Designing a minibinder against a DUF1488 domain-containing protein

The site on this DUF1488 domain-containing protein posed a mixed chemical problem. A loop presented a bulky tryptophan among polar backbone groups, while the neighboring helices carried both acidic and basic side chains. A binder had to accommodate a largely nonpolar ring in surroundings rich in charges and hydrogen-bonding groups.

Target sequence: MEIIELEPSVSADGRAVIFQLSTRGRDLECAVTREALEQHFWLQRDAGEERVLKTFADGRKRITAVAERKMLARPGEKVLLTIADFAARG

Starting binder, 92 residues: SLSEEEIERIIEKAFARVENVEIDPELLHELREVLKSSPGGVKEKFQELLNSLSEEEAEKIKKAALLIFKENGAEKAVEAAYYIPKKYKEEQ

The predicted pose of the binder on its target:
Amino acid sequence: MEIIELEPSVSADGRAVIFQLSTRGRDLECAVTREALEQHFWLQRDAGEERVLKTFADGRKRITAVAERKMLARPGEKVLLTIADFAARG
Amino acid sequence: SLSEEEIERIIEKAFARVENVEIDPELLHELREVLKSSPGGVKEKFQELLNSLSEEEAEKIKKAALLIFKENGAEKAVEAAYYIPKKYKEEQ
Repeated sequence: MEIIELEPSVSADGRAVIFQLSTRGRDLECAVTREALEQHFWLQRDAGEERVLKTFADGRKRITAVAERKMLARPGEKVLLTIADFAARG
Repeated sequence: SLSEEEIERIIEKAFARVENVEIDPELLHELREVLKSSPGGVKEKFQELLNSLSEEEAEKIKKAALLIFKENGAEKAVEAAYYIPKKYKEEQ
């Protein structure tokens, strides 16, 4: 029997990684866009699902920190991380 | 502003060693920041090269750039990031 800790997964449309943020006794479903991974985490354009998930895993520490900050700033809203959430330059 | 011969030697040595390199996510982030802050759009040009290659080849090039950054410093990593895409275009 599975006790669900949701593994990160690519969304049905292929445009985001869905993941769980577990903080302060809460589990929240979050997403980070493929575009944010491309811009900020070295993801190749048109990379396959396996590469997308590996890129997410390599950047998980930073991604989850950003997600927690956004969740705290916008309580009750779904957390979707985009390019802008990573303080892009140029 | 290294000579072409010097930067080529540094790059060749790095590529000879990529099989022994694991990608350090923190170092990869630092490399991104260095290239993004450098003039001439080097980060974008380097990423464009990676996007044009197989995942395996792109991984090797990222590892080589990381090794140069770790062992030779930011200035040489930037020079390598300029040189690799330029050399690829000239050889295509």

All structures and effects on binding described here came from computation, and none was measured.

In the starting model, binder residues L28, R32, L35, K43, F46, L50 and K62 surrounded target W42. The binder's second helix also met target Q39, H40, D58 and R62, its third helix and the following loop met Q44 and R45, and its fourth helix faced R51. Each design was made from the incumbent, the best design up to that point, and compared with it.

1. The edit K36E reversed a charge in the binder's second helix, where the lysine had only grazed target Q39. The design ranked higher and became the incumbent. E36 had no steady partner on the target, but binder K43 gained a hydrogen bond to the backbone of Q39. The benefit may have been indirect, arising from a changed local charge balance or better placement of K43.

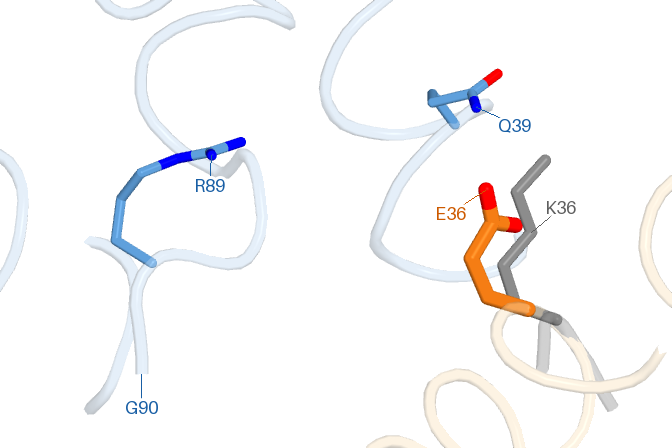
Binder edit K36E near target Q39, R89 and G90, with the old side chain in gray, the new one in orange and target residues in blue. These views use one predicted model apiece and draw its polar contacts as dashes; the description keeps to bonds found in a majority of the models.

2. E26Y put an aromatic ring in the second helix, replacing a glutamate that had lightly brushed target K61. The design scored far below the incumbent and was dropped. It could not be placed reliably on the target, so its contacts were unknown. An acid may have suited the basic patch formed by target K61 and R62.

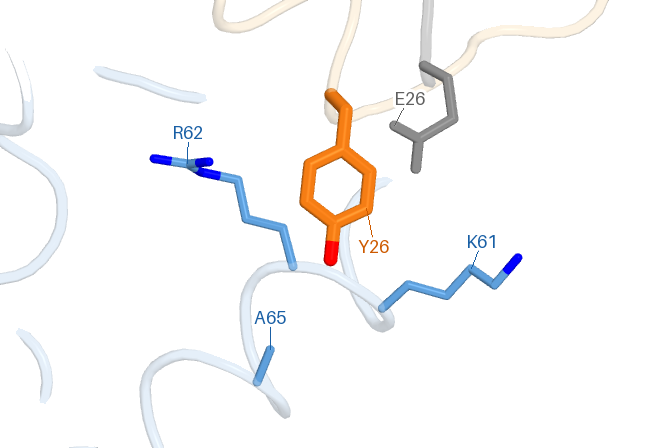
Binder edit E26Y beside target K61, R62 and A65.

3. E22S changed a binder loop residue with no steady target contact, and K62Q changed a fourth-helix lysine at the fringe of target W42. The design ranked about level with the incumbent, which was retained. S22 remained unengaged and Q62 made the same marginal contact, suggesting that neither charge mattered much here.

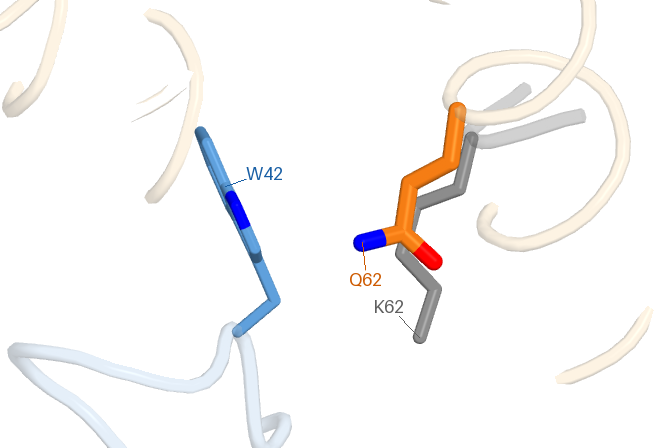
Binder edit K62Q next to target W42.

4. E55D shortened a fourth-helix glutamate that had formed a salt bridge with target R51. The edit was expected to reduce affinity and was not kept. D55 scarcely reached R51, and binder E59 also lost its bridge to that arginine, although binder R32 gained contact with target Q39. Since the charge was unchanged, the likely cause was the reach lost with one methylene group.

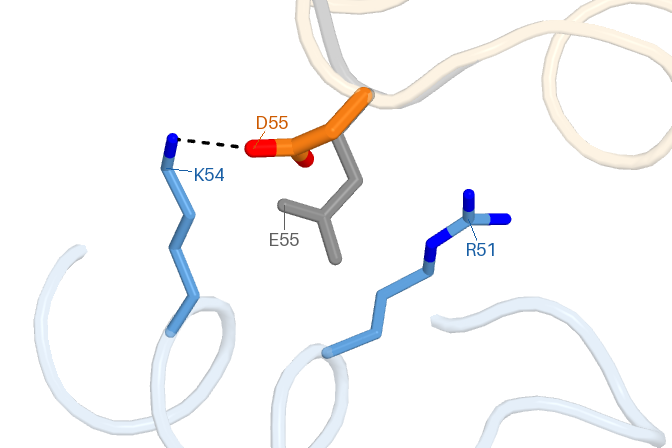
Binder edit E55D near target R51 and K54, with the old binder laid onto the new pose.

5. L28Y replaced a second-helix leucine that had rested against target W42 and hydrogen-bonded to it through the binder backbone. The design ranked far lower and was set aside. No dependable binding geometry emerged. Tyrosine's longer, rigid side chain may have been too much for the space beside the tryptophan.

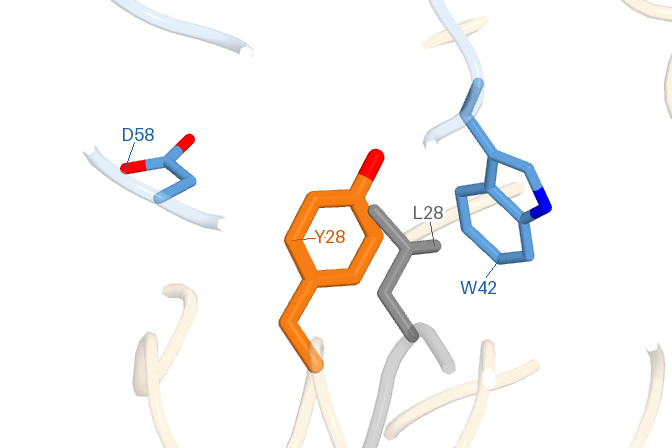
Binder edit L28Y with target W42 and D58.

6. E33D shortened a second-helix acid in faint contact with target A88. It came with N51D in the third helix, where asparagine had lain against target R45 and hydrogen-bonded to its backbone. The result was expected to be a much weaker binder and was discarded. Its placement was uncertain. Aspartate lacks asparagine's side-chain hydrogen-bond donor, a plausible cost even beside an arginine, but neither edit was tested alone.

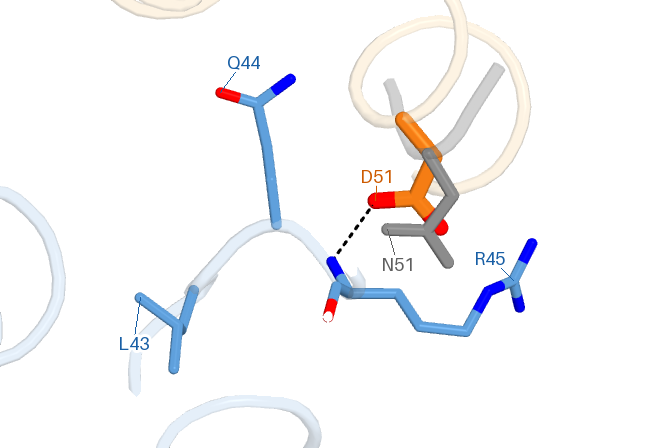
Binder edit N51D alongside target L43, Q44 and R45.

7. L53G removed the side chain of a binder loop residue whose backbone had hydrogen-bonded to target Q44. The design scored below the incumbent, so leucine stayed. G53 made no lasting contact and binder L28 lost its backbone bond to target W42, while binder Q47 gained a bond to the backbone of target L43. Glycine probably loosened the loop, since even a backbone contact can depend on a side chain holding it in place.

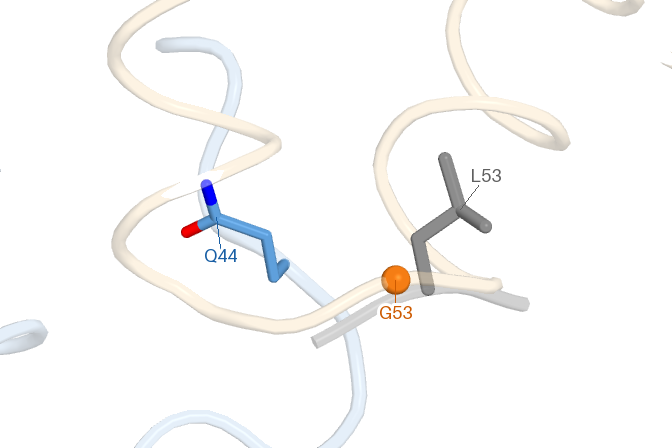
Binder edit L53G near target Q44.

8. K43R exchanged one base for another in the third helix, where lysine had touched target W42 and hydrogen-bonded to the backbone of target Q39. The edit was expected to enhance affinity and joined K36E in the incumbent. R43 hydrogen-bonded to Q39 without retaining the W42 contact, and binder Q47 gained a bond to the backbone of target L43. Arginine's longer reach and broader donor group may have suited this polar edge.

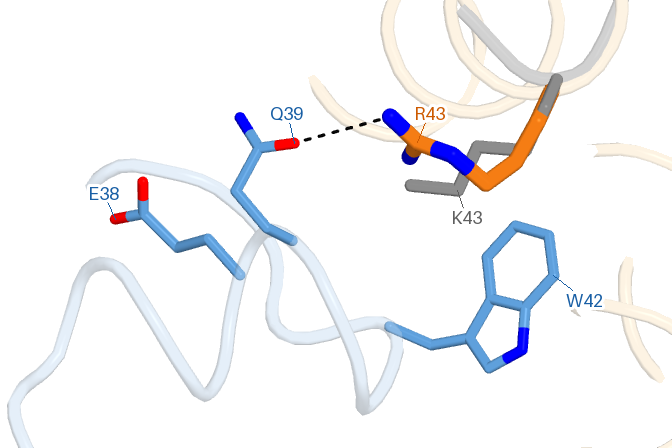
Binder edit K43R among target E38, Q39 and W42.

9. R32Y replaced a second-helix arginine that had lain against target H40 and W42 while hydrogen-bonding to H40 and the backbone of Q39. The design ranked lower and was not adopted. Y32 preserved the H40 and W42 contacts, but both it and binder R43 lacked the earlier bonds to Q39. Tyrosine apparently supplied the bulk without fully replacing arginine's flexible, charged side chain.

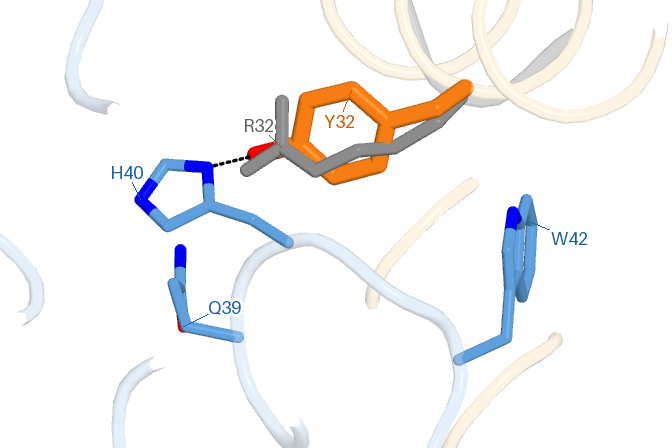
Binder edit R32Y facing target Q39, H40 and W42.

10. H29N altered a second-helix histidine that had leaned on target R62 and hydrogen-bonded to it. This design was expected to be a weaker binder, and the incumbent stood. N29 kept both interactions, but binder R32 now sat near the like charge of R62, and binder L35 and A58 lost contact with target W42 and Q44, respectively. The histidine ring may have helped to set the spacing of the wider interface.

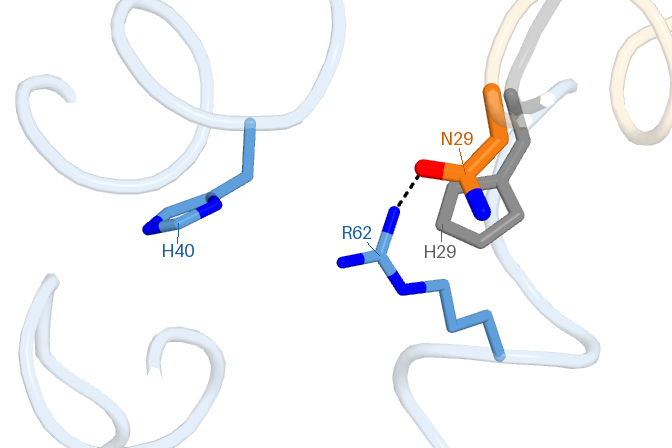
Binder edit H29N with target H40 and R62.

11. R32S trimmed the binder arginine that had engaged target Q39, H40 and W42, while E55K reversed the charge paired with target R51. The design scored far below the incumbent and was abandoned. The model offered no trustworthy arrangement of the complex. Lost packing at serine and repulsion between lysine and R51 were both plausible, though their shares could not be separated.

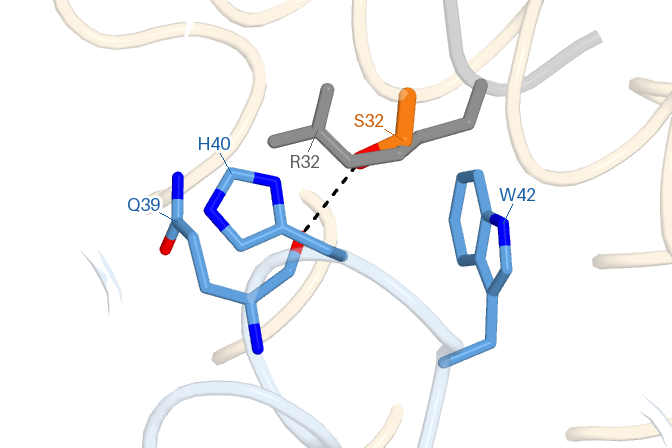
Binder edit R32S near target Q39, H40 and W42.

12. F46N replaced a third-helix ring that had bordered target W42, and E55D shortened the acid bridged to target R51. Together they were expected to reduce affinity greatly, and neither was kept. N46 still touched W42, but D55 only skimmed target Q44 and R51. Binder L28 and R43 lost their hydrogen bonds, while binder K62 gained one to the W42 backbone. The drop exceeded that for E55D alone on an earlier incumbent, hinting that a small amide covered tryptophan less well than phenylalanine did.

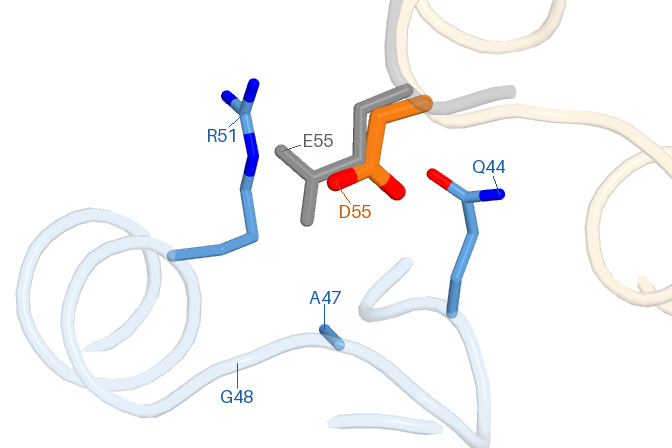
Binder edit E55D beside target Q44, A47, G48 and R51.

13. R43Q neutralized the binder arginine hydrogen-bonded to target Q39, and E55D again shortened the partner of target R51. The design ranked far lower, leaving the incumbent in place. Its binding mode was unresolved, so contacts could not explain the result. The shorter acid had already been unfavorable alone, and losing arginine may have added to that cost.

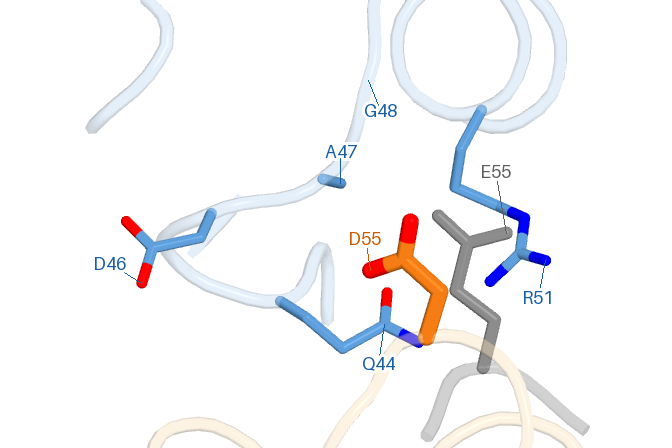
Binder edit E55D with target Q44, D46, A47, G48 and R51.

14. Both P25K and R32N fell in the second helix, where proline had rested on target D58 and arginine had spanned target Q39, H40 and W42. The design was expected to be a much weaker binder and went no further. K25 formed a salt bridge with D58, while N32 stayed against H40 and W42 and bonded to the H40 backbone. Binder L31, E36 and R43 found new contacts, but positions 32 and 43 lost their bonds to Q39. The gains apparently could not offset losing arginine's reach, proline's rigidity or both.

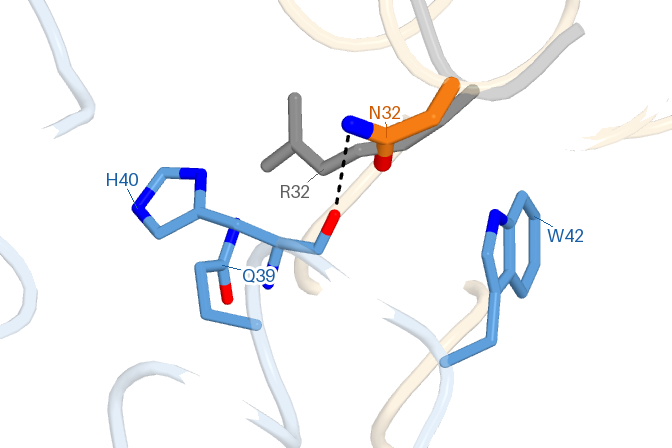
Binder edit R32N facing target Q39, H40 and W42.

15. I23W enlarged a binder loop residue that had no steady target partner, and E59D shortened a fourth-helix acid bridged to target R51. The design scored above the incumbent and replaced it, carrying both edits forward. W23 hydrogen-bonded to target D58, D59 retained the salt bridge, and binder K62 settled against target W42. Tryptophan's ring NH can donate to a carboxylate, so the new bond was a plausible contributor, but the effect of each edit remained unknown.

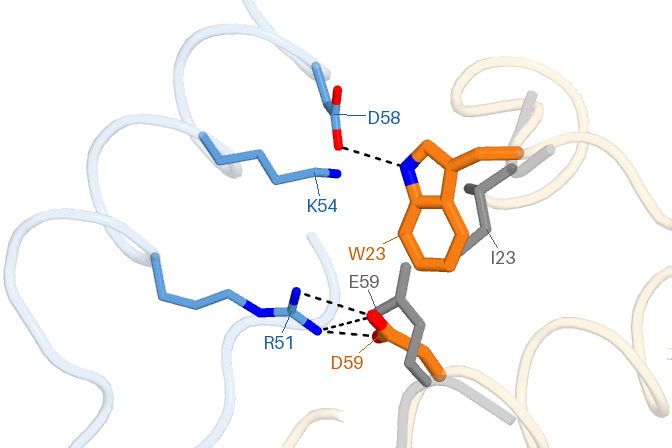
Binder edits E59D and I23W with target R51, K54 and D58.

16. H29D put an acid where the binder's histidine had lain against target R62, and R43Q replaced an arginine by then only in slight contact with target Q39. The pair was expected to reduce affinity sharply and was dropped. D29 touched R62 without a salt bridge, and Q43 hydrogen-bonded to target W42. Binder E26 gained a bridge to target K61 and binder L31 met W42, but binder L28 and R32 lost their hydrogen bonds. Disruption at the center probably outweighed these additions.

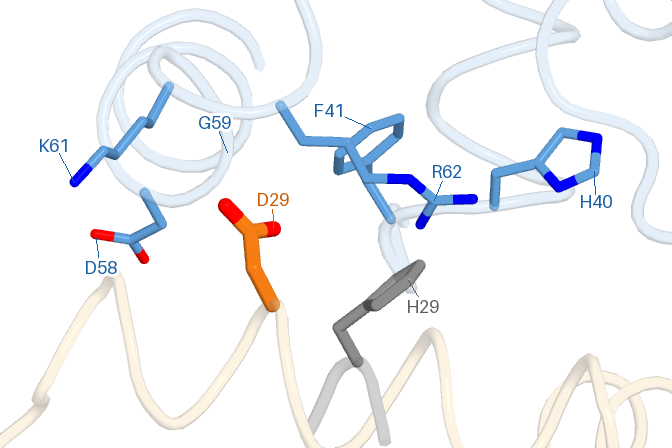
Binder edit H29D near target H40, F41, D58, G59, K61 and R62.

17. R32Y and L35W introduced aromatic rings into the second helix. Both old residues had flanked target W42, and the arginine had also bonded to target Q39 and H40. The design ranked far lower and was not retained. Both rings touched W42 and Y32 bonded to H40, but the Q39 backbone bond disappeared, as did binder L28's bond to W42. Binder R43 also moved against W42, so crowding there may have compounded the cost of R32Y.

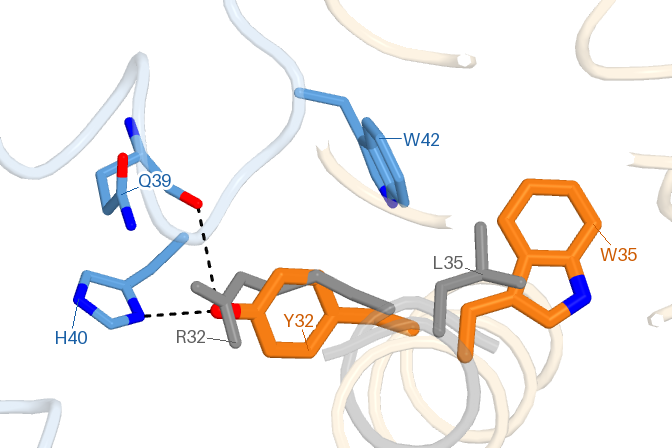
Binder edits R32Y and L35W around target Q39, H40 and W42.

18. R32Y, at the arginine contacting target Q39, H40 and W42, was paired with Q47R, at a third-helix glutamine bonded to the backbone of target L43. The design scored far below the incumbent, which stayed. This time Y32 reproduced the arginine's contacts, including the Q39 backbone bond. R47 switched to the backbone of target E38, and binder N51 no longer nestled against target R45. A poorer fit along the target loop was possible, but the contacts did not fully explain so large a drop.

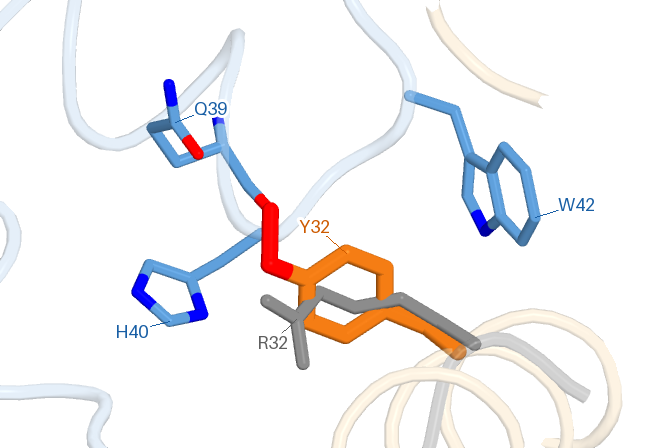
Binder edit R32Y beside target Q39, H40 and W42.

The best design overall was design 15, which carried I23W, K36E, K43R and E59D. It ranked far higher than the starting binder, and its interface was predicted with confidence.

Final sequence: SLSEEEIERIIEKAFARVENVEWDPELLHELREVLESSPGGVREKFQELLNSLSEEEADKIKKAALLIFKENGAEKAVEAAYYIPKKYKEEQ

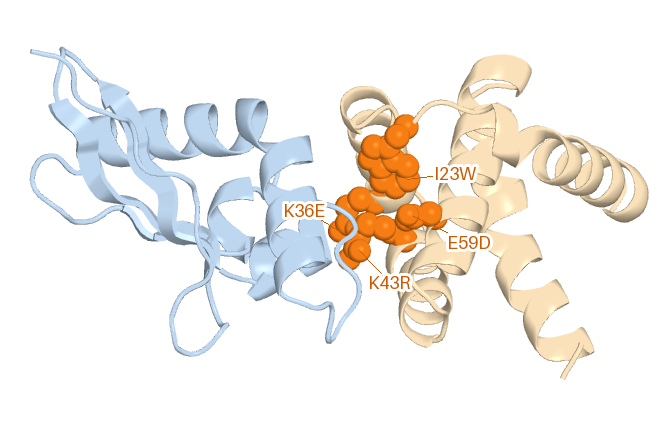
The final complex, with the target in pale blue, the binder in pale orange and side chains that differ from the start as orange spheres.

The predictions favored a binder that enclosed target W42 with nonpolar L28, L35, F46 and L50, then secured the surrounding polar groups. Arginine was preferred at binder position 32, where it engaged target Q39, H40 and W42, and histidine at 29, against target R62. Binder Q47, L50, N51 and L53 hydrogen-bonded along target L43 to R45. Target R51 was best met by acids, with glutamate's length favored at binder position 55 and aspartate accommodated at 59. At the binder's edges, glutamate at 36 and arginine at 43 each helped, although neither held a firm target contact in the final model. Tryptophan at 23 reached target D58 as part of a favorable pair of edits.

The predictions disfavored tyrosine at binder positions 26, 28 and 32, asparagine at 29, glycine at 53 and a shorter acid at 55. With less certainty, because the edits came in pairs, they also disfavored extra bulk at 35, a small polar residue at 46, arginine at 47 and an acid at 51. New peripheral salt bridges did not rescue designs that lost hydrogen bonds around target Q39, H40 and W42.